Side-chain variants of an antibody Fv against the Veg protein

The target was the Veg protein from Eubacteriales: MAVQQADINRVRASVSGQLGNKVMIQLDRGRNRVDIQEGVIKGAYPSVFTILVDDENEKNPPQLLSFSYADVLTRDIRMKLC

The starting antibody Fv had the sequence: VH: QVQLQESGPGLVKPSETLSLTCTVSGFSISGIERHWVRQAPGKGLEWLGVIHKSGVASYNTPFTSRLTISVDTSKNQFSLKLSSVTAADTAVYYCARSPSLGLEHWGQGTLVTVSS VL: EIVLTQSPDFQSVTPKEKVTITCRASQSVKNFLHWYQQKPDQSPKLLIKHASTLASGIPSRFSGSGSGTDFTLTINSLEAEDAATYYCQQDLRQPETFGQGTKLEIK

All structures and binding effects reported here, however plausible, were computed rather than measured.

The first design carried H:p.Val56Asp (H: and L: mark the heavy and light chains, target residues have no prefix, and each chain is numbered sequentially). This CDR-H2 valine had rested against Tyr45 and Val48. The predicted outcome was a gain in binding, and the design became the current lead. The aspartate lay against Tyr45, Pro46 and Ser47 and hydrogen-bonded to the side chain and backbone of Ser47, probably satisfying polar groups in this loop that valine could not.

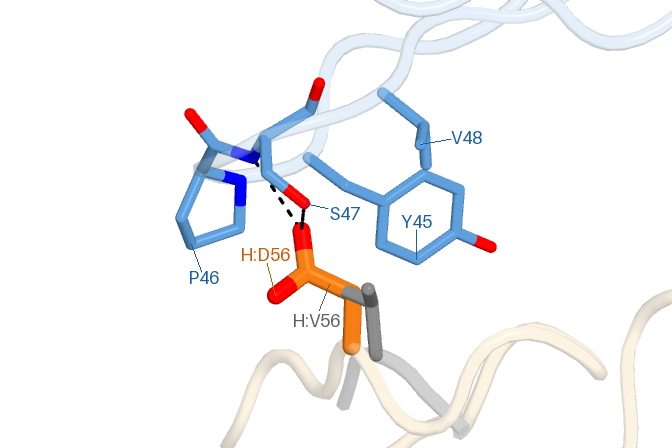
Close-up of H:p.Val56Asp, with the old side chain in gray, the new one in orange, and target residues Tyr45, Pro46, Ser47 and Val48 in blue. Only one of the repeated predictions is pictured each time, with dashes for its possible hydrogen bonds; the discussion ignores those that don't recur across predictions.

H:p.Ser58Leu replaced a CDR-H2 serine that had no lasting contact with the target. Once it was made, the binder was expected to grip more tightly than the current lead, and the edit was carried forward. The leucine reached Tyr45, presumably burying more of its aromatic ring.

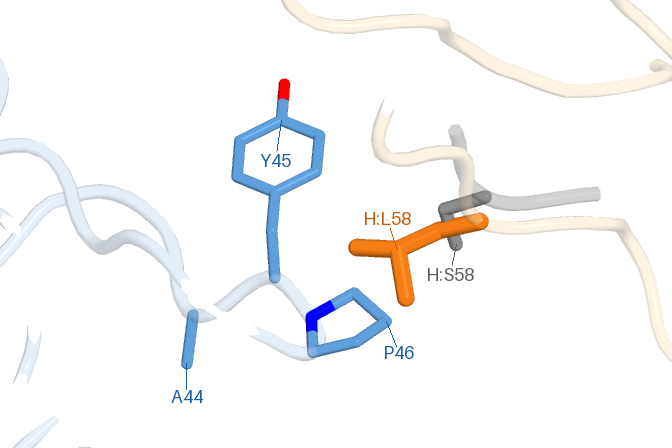
H:p.Ser58Leu beside target residues Ala44, Tyr45 and Pro46.

In CDR-H3, H:p.Pro99Asn changed a proline that only grazed Leu64. The modelled grip neither tightened nor loosened, so proline stayed. Asparagine was equally peripheral, which may explain the tolerance, although H:Glu33 stopped packing against Tyr45.

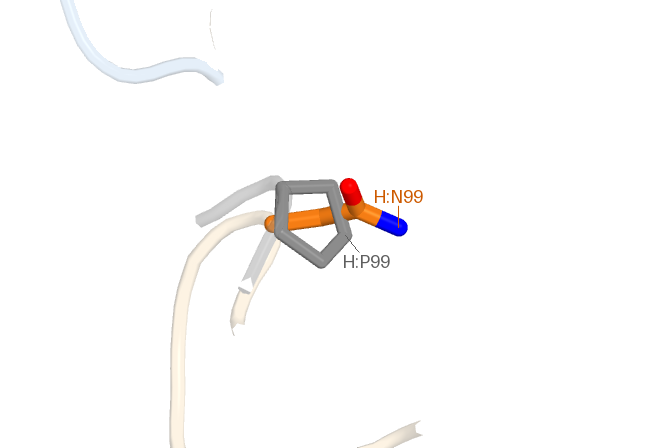
H:p.Pro99Asn, with no target residue near enough to be drawn.

H:p.His52Gln altered a CDR-H2 histidine that lay against Tyr45 and Val48 and hydrogen-bonded to Ser66. The computed outcome was a large loss of binding, and the edit was rejected. Glutamine touched and hydrogen-bonded to Tyr45 but gave up Ser66 and Val48, the latter now met by H:Asp56. The flat imidazole seemed to combine packing and hydrogen bonding in a way the flexible amide could not.

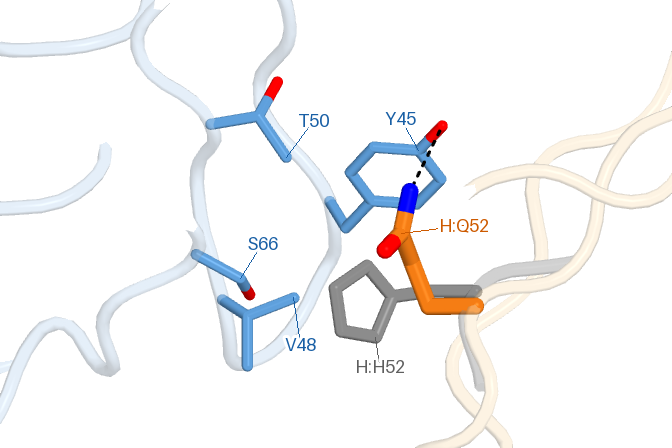
H:p.His52Gln among target residues Tyr45, Val48, Thr50 and Ser66.

H:p.Leu58Asp put a charge where leucine had covered Tyr45. With this edit, the binder was predicted to hold far more loosely than the current lead, so leucine remained. The aspartate contacted Tyr45, Pro46 and Ser47 and hydrogen-bonded to Ser47, but the interface rearranged: H:Glu33 lost its polar links to Lys42 and Tyr45, and H:Ile32 left Leu64. The new bonds apparently did not repay the cost of replacing nonpolar cover with a carboxylate close to H:Asp56.

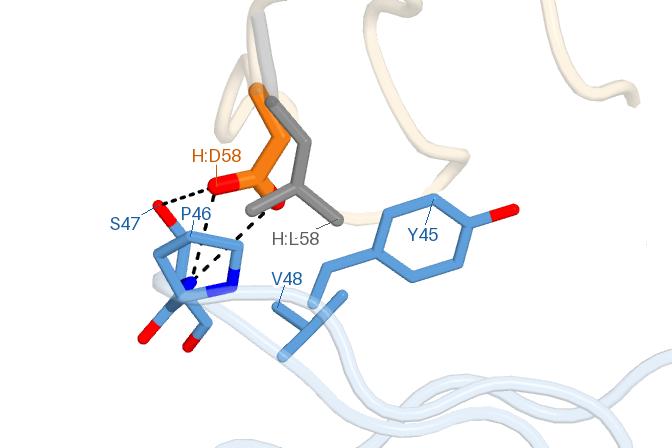
H:p.Leu58Asp with target residues Tyr45 to Val48, the old binder laid onto the new pose.

H:p.Asp56Ser shortened the aspartate that ran along Tyr45, Pro46 and Ser47 and, in the current lead, hydrogen-bonded to Ser47 and the Val48 backbone. The predicted grip was essentially unchanged, and aspartate was retained. Serine preserved the bonds to Ser47, suggesting that these mattered more than the charge. The salt bridge from H:Glu33 to Lys42 disappeared without evident cost.

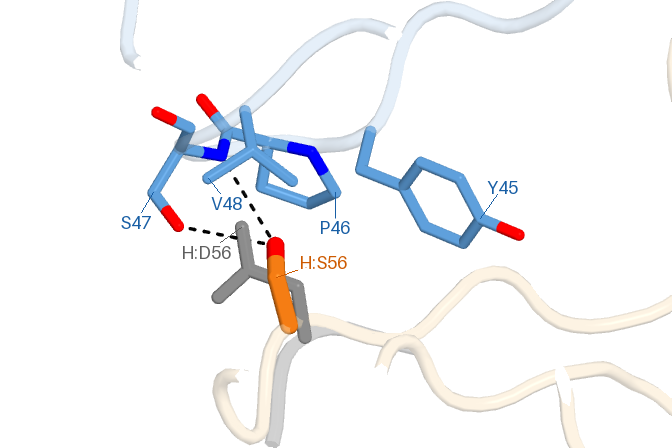
H:p.Asp56Ser against target residues Tyr45, Pro46, Ser47 and Val48.

In CDR-L3, L:p.Leu92Ile exchanged a leucine touching Leu19 for its isomer. The modelled outcome was no real change in binding, and the current lead stood. Isoleucine leaned on Gly20 instead, perhaps trading one modest contact for a comparable one.

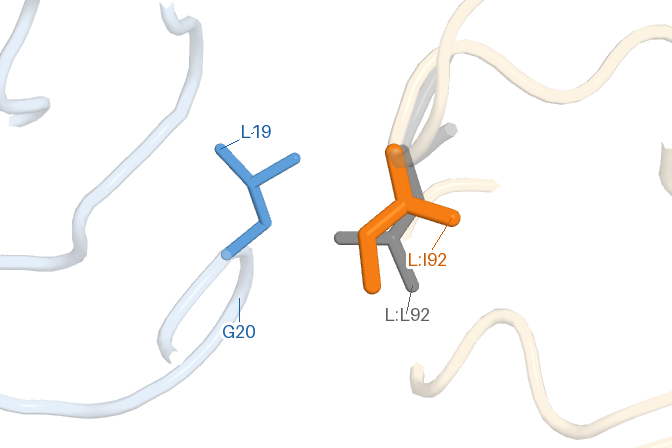
L:p.Leu92Ile near target residues Leu19 and Gly20.

L:p.Arg93Tyr changed the neighbouring arginine, which had touched Leu19 in the starting design but had no stable partner in the current lead. Once tyrosine was in place, the binder was predicted to grip more tightly, and this design became the current lead. The ring settled against Leu19, probably offering a better hydrophobic surface than the mobile, charged arginine. Elsewhere, L:Phe32 reached Leu52, L:Leu92 met Gly20, and Lys42 gained a hydrogen bond to the L:Asp91 backbone while losing its salt bridge with H:Glu33.

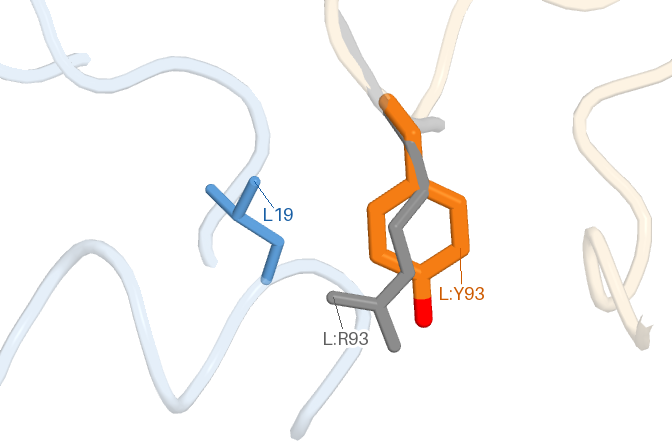
L:p.Arg93Tyr next to target residue Leu19.

In CDR-L1, L:p.Phe32His replaced a ring seated against Val40, Lys42 and Leu52. The computed grip loosened, and the edit was dropped. Histidine merely brushed Gly20 and Val40, and the hydrogen bonds from L:Lys30 to Gly20 and from the L:Asp91 backbone to Lys42 were lost. The smaller, more polar ring likely covered this largely nonpolar patch poorly.

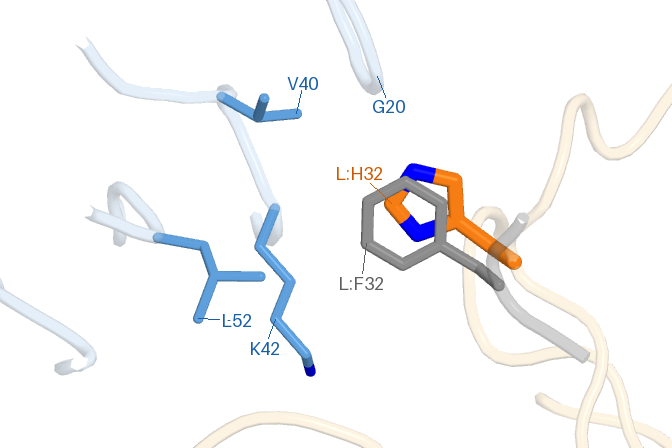
L:p.Phe32His with target residues Gly20, Val40, Lys42 and Leu52.

L:p.Leu92Phe enlarged the leucine that now contacted both Leu19 and Gly20. The predicted result was a large loss of binding, so leucine was kept. Phenylalanine touched only Gly20, and L:Tyr93 also came away from Leu19. Since isoleucine had been tolerated, the bulk of the ring may have disturbed how this loop sat on the target.

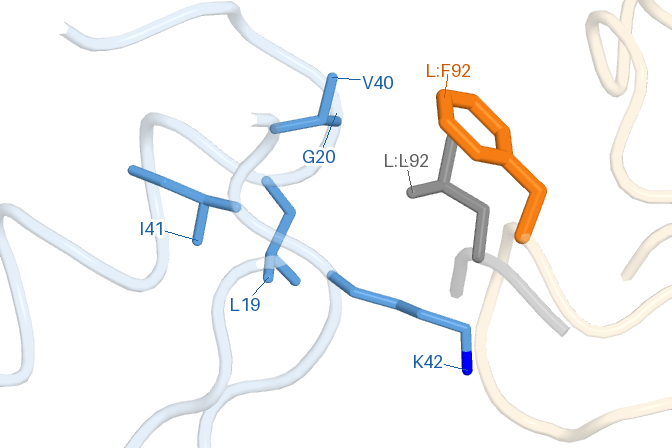
L:p.Leu92Phe with target residues Leu19, Gly20 and Val40 to Lys42.

H:p.Ser100Asn altered a CDR-H3 serine that hydrogen-bonded to the backbone of Pro62. After this edit, the binder was expected to hold about as tightly as the current lead, which was retained. Asparagine made the same bond and so appeared to be an equivalent donor, although L:Phe32 lost touch with Leu52.

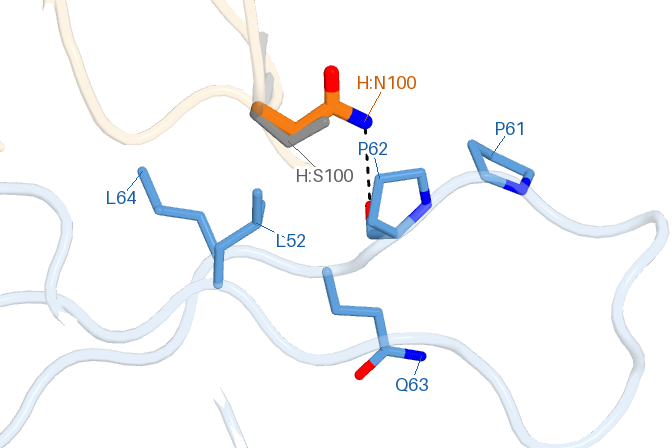
H:p.Ser100Asn near target residues Leu52 and Pro61 to Leu64.

H:p.Asp56Leu substituted a hydrocarbon side chain for the aspartate bonded to Ser47 and the Val48 backbone. The predicted grip loosened sharply, and the design was set aside. The complex could not be modelled reliably, so no new contacts could be assigned, but leucine's inability to form side-chain hydrogen bonds was a plausible cause.

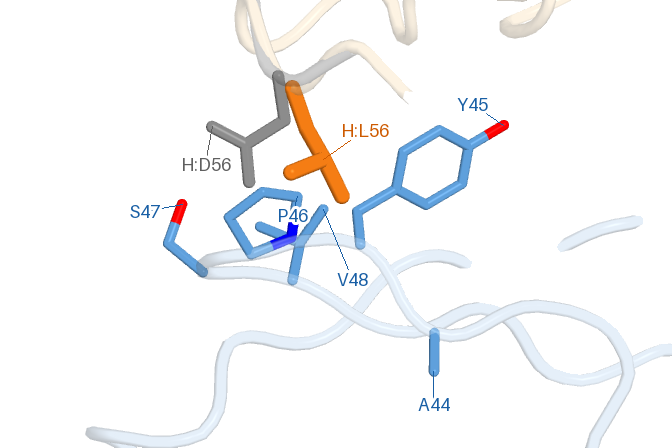
H:p.Asp56Leu laid onto the earlier design's pose, with target residues Ala44 to Val48.

H:p.Asp56Ile placed a β-branched residue at the same site, where aspartate engaged the stretch from Tyr45 to Val48. The computed outcome was a large loss of binding, and aspartate stayed. Isoleucine touched Tyr45 and Pro46 without hydrogen bonding, and L:Leu92 left Gly20. Taken with valine, serine and leucine, this implied that the position needed a polar partner for Ser47.

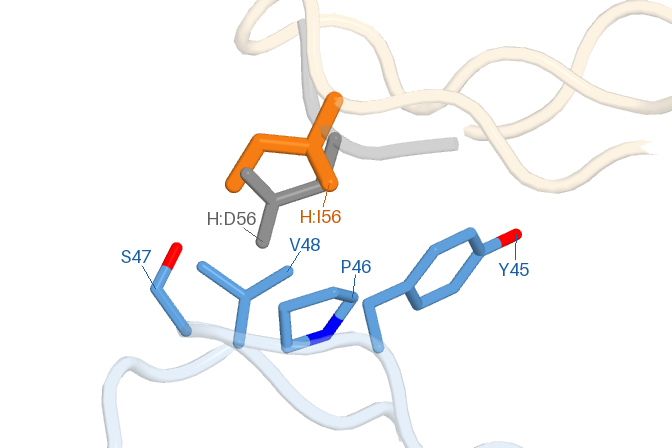
H:p.Asp56Ile beside target residues Tyr45, Pro46, Ser47 and Val48.

In CDR-H1, H:p.Ile32Ser trimmed an isoleucine that rested on Leu64. Once it was made, the modelled binder gripped about as firmly as the current lead, and the edit was not adopted. Serine made no persistent contact, so the original packing probably contributed little.

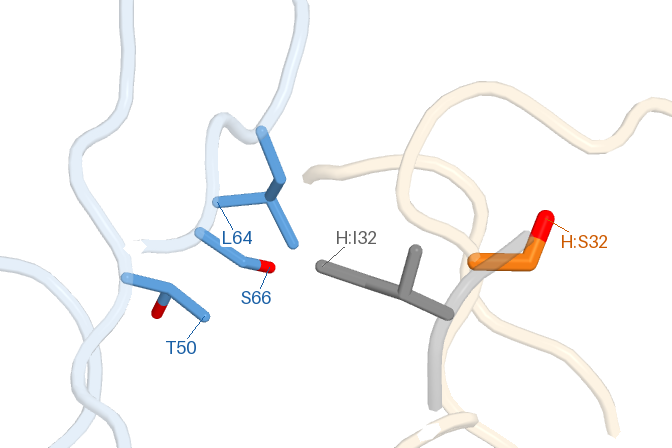
H:p.Ile32Ser with target residues Thr50, Leu64 and Ser66.

L:p.Phe32Trp enlarged the ring lying on Val40, Lys42 and Leu52. The predicted grip slackened, and phenylalanine was kept. Tryptophan covered Gly20, Val40 and Lys42 but not Leu52. As with histidine, L:Lys30 switched its bond from the backbone of Gly20 to that of Leu19, and Lys42 lost the L:Asp91 backbone while regaining H:Glu33. Both a smaller and a larger ring thus seemed to unsettle an arrangement that phenylalanine fitted.

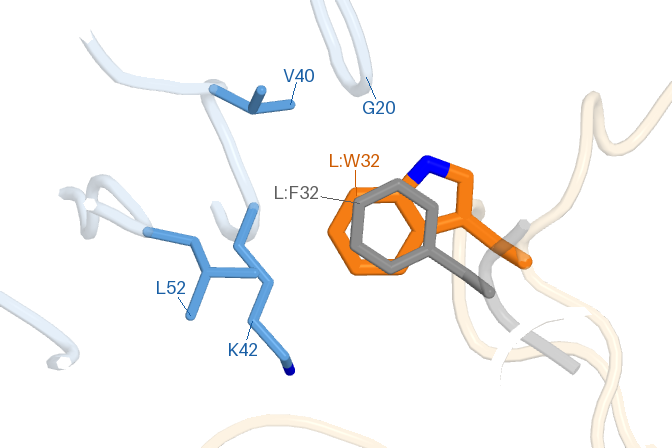
L:p.Phe32Trp among target residues Gly20, Val40, Lys42 and Leu52.

H:p.Ala57Ile added bulk to a CDR-H2 alanine that skimmed Tyr45 and Pro46. The expected outcome was no real change in binding, and alanine remained. Isoleucine scarcely reached Pro46, suggesting that its extra carbons stayed outside the interface. Meanwhile, H:Ser54 gained contact with Val48 and H:Glu33 lost contact with Leu64.

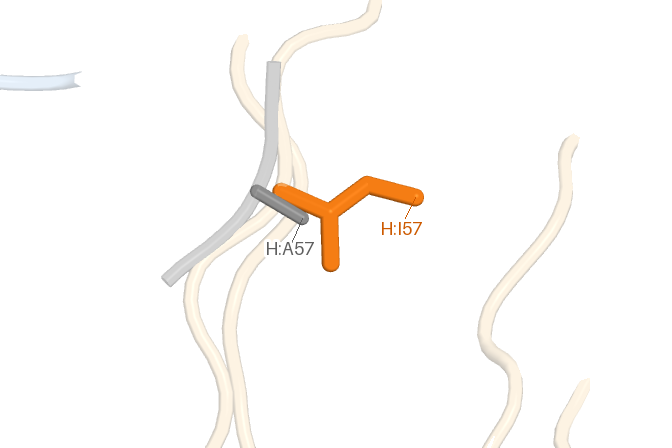
H:p.Ala57Ile, with no target residue close enough to be shown.

H:p.Ser100Tyr introduced an aromatic ring where serine bonded to the Pro62 backbone. With it, the binder was predicted to grip about as tightly as the current lead, so serine was retained. Tyrosine lay against Leu52, Pro61 and Pro62, while L:Phe32 left Leu52. The added packing may simply have offset the lost hydrogen bond.

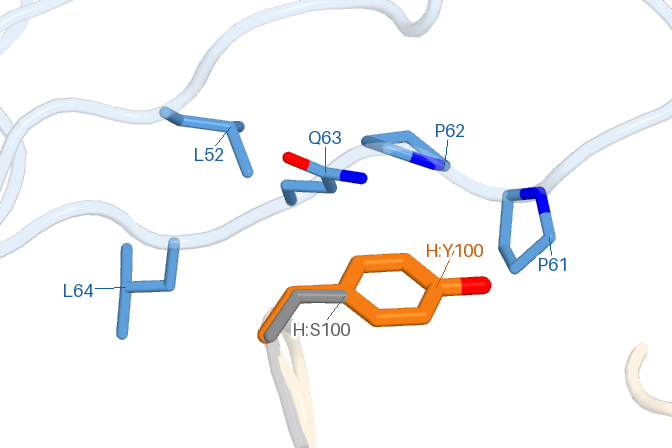
H:p.Ser100Tyr against target residues Leu52 and Pro61 to Leu64.

The best design overall combined H:p.Val56Asp/H:p.Ser58Leu/L:p.Arg93Tyr. It was predicted to bind far better than the starting Fv, and its interface was modelled with confidence.

Its sequence was: VH: QVQLQESGPGLVKPSETLSLTCTVSGFSISGIERHWVRQAPGKGLEWLGVIHKSGDALYNTPFTSRLTISVDTSKNQFSLKLSSVTAADTAVYYCARSPSLGLEHWGQGTLVTVSS VL: EIVLTQSPDFQSVTPKEKVTITCRASQSVKNFLHWYQQKPDQSPKLLIKHASTLASGIPSRFSGSGSGTDFTLTINSLEAEDAATYYCQQDLYQPETFGQGTKLEIK

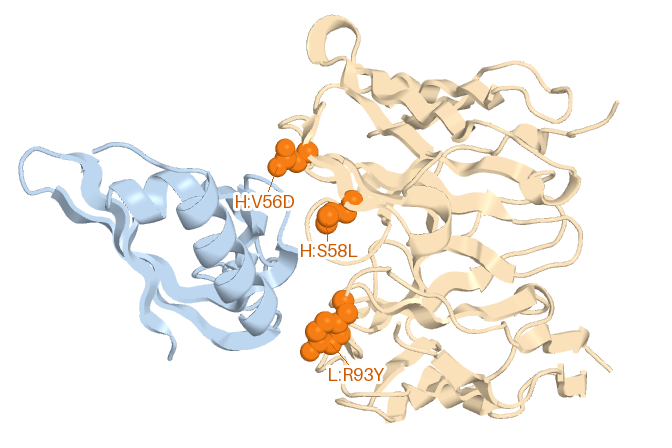
The whole final complex, with the target in pale blue, the binder in pale orange, and side chains that differ from the start as orange spheres.

Taken together, the predictions favored a binder that used CDR-H2 to hold the target loop around Tyr45. This called for a small hydrogen-bonding residue at H:56 facing Ser47, either aspartate or serine, a nonpolar leucine at H:58 over Tyr45, and histidine at H:52 spanning Tyr45, Val48 and Ser66. On the light chain, they favored phenylalanine at L:32 against Val40 and Lys42, and an aliphatic residue at L:92 with tyrosine at L:93 around Leu19 and Gly20. L:Asp91 formed a salt bridge with Lys42 and H:Glu33 a hydrogen bond with Tyr45, but neither was varied, so their contributions remained untested.

The edits tried at H:32, H:57, H:99 and H:100 made little predicted difference. The choices to avoid, according to the models, were hydrophobic side chains at H:56, aspartate at H:58, glutamine at H:52, phenylalanine at L:92, and histidine or tryptophan at L:32.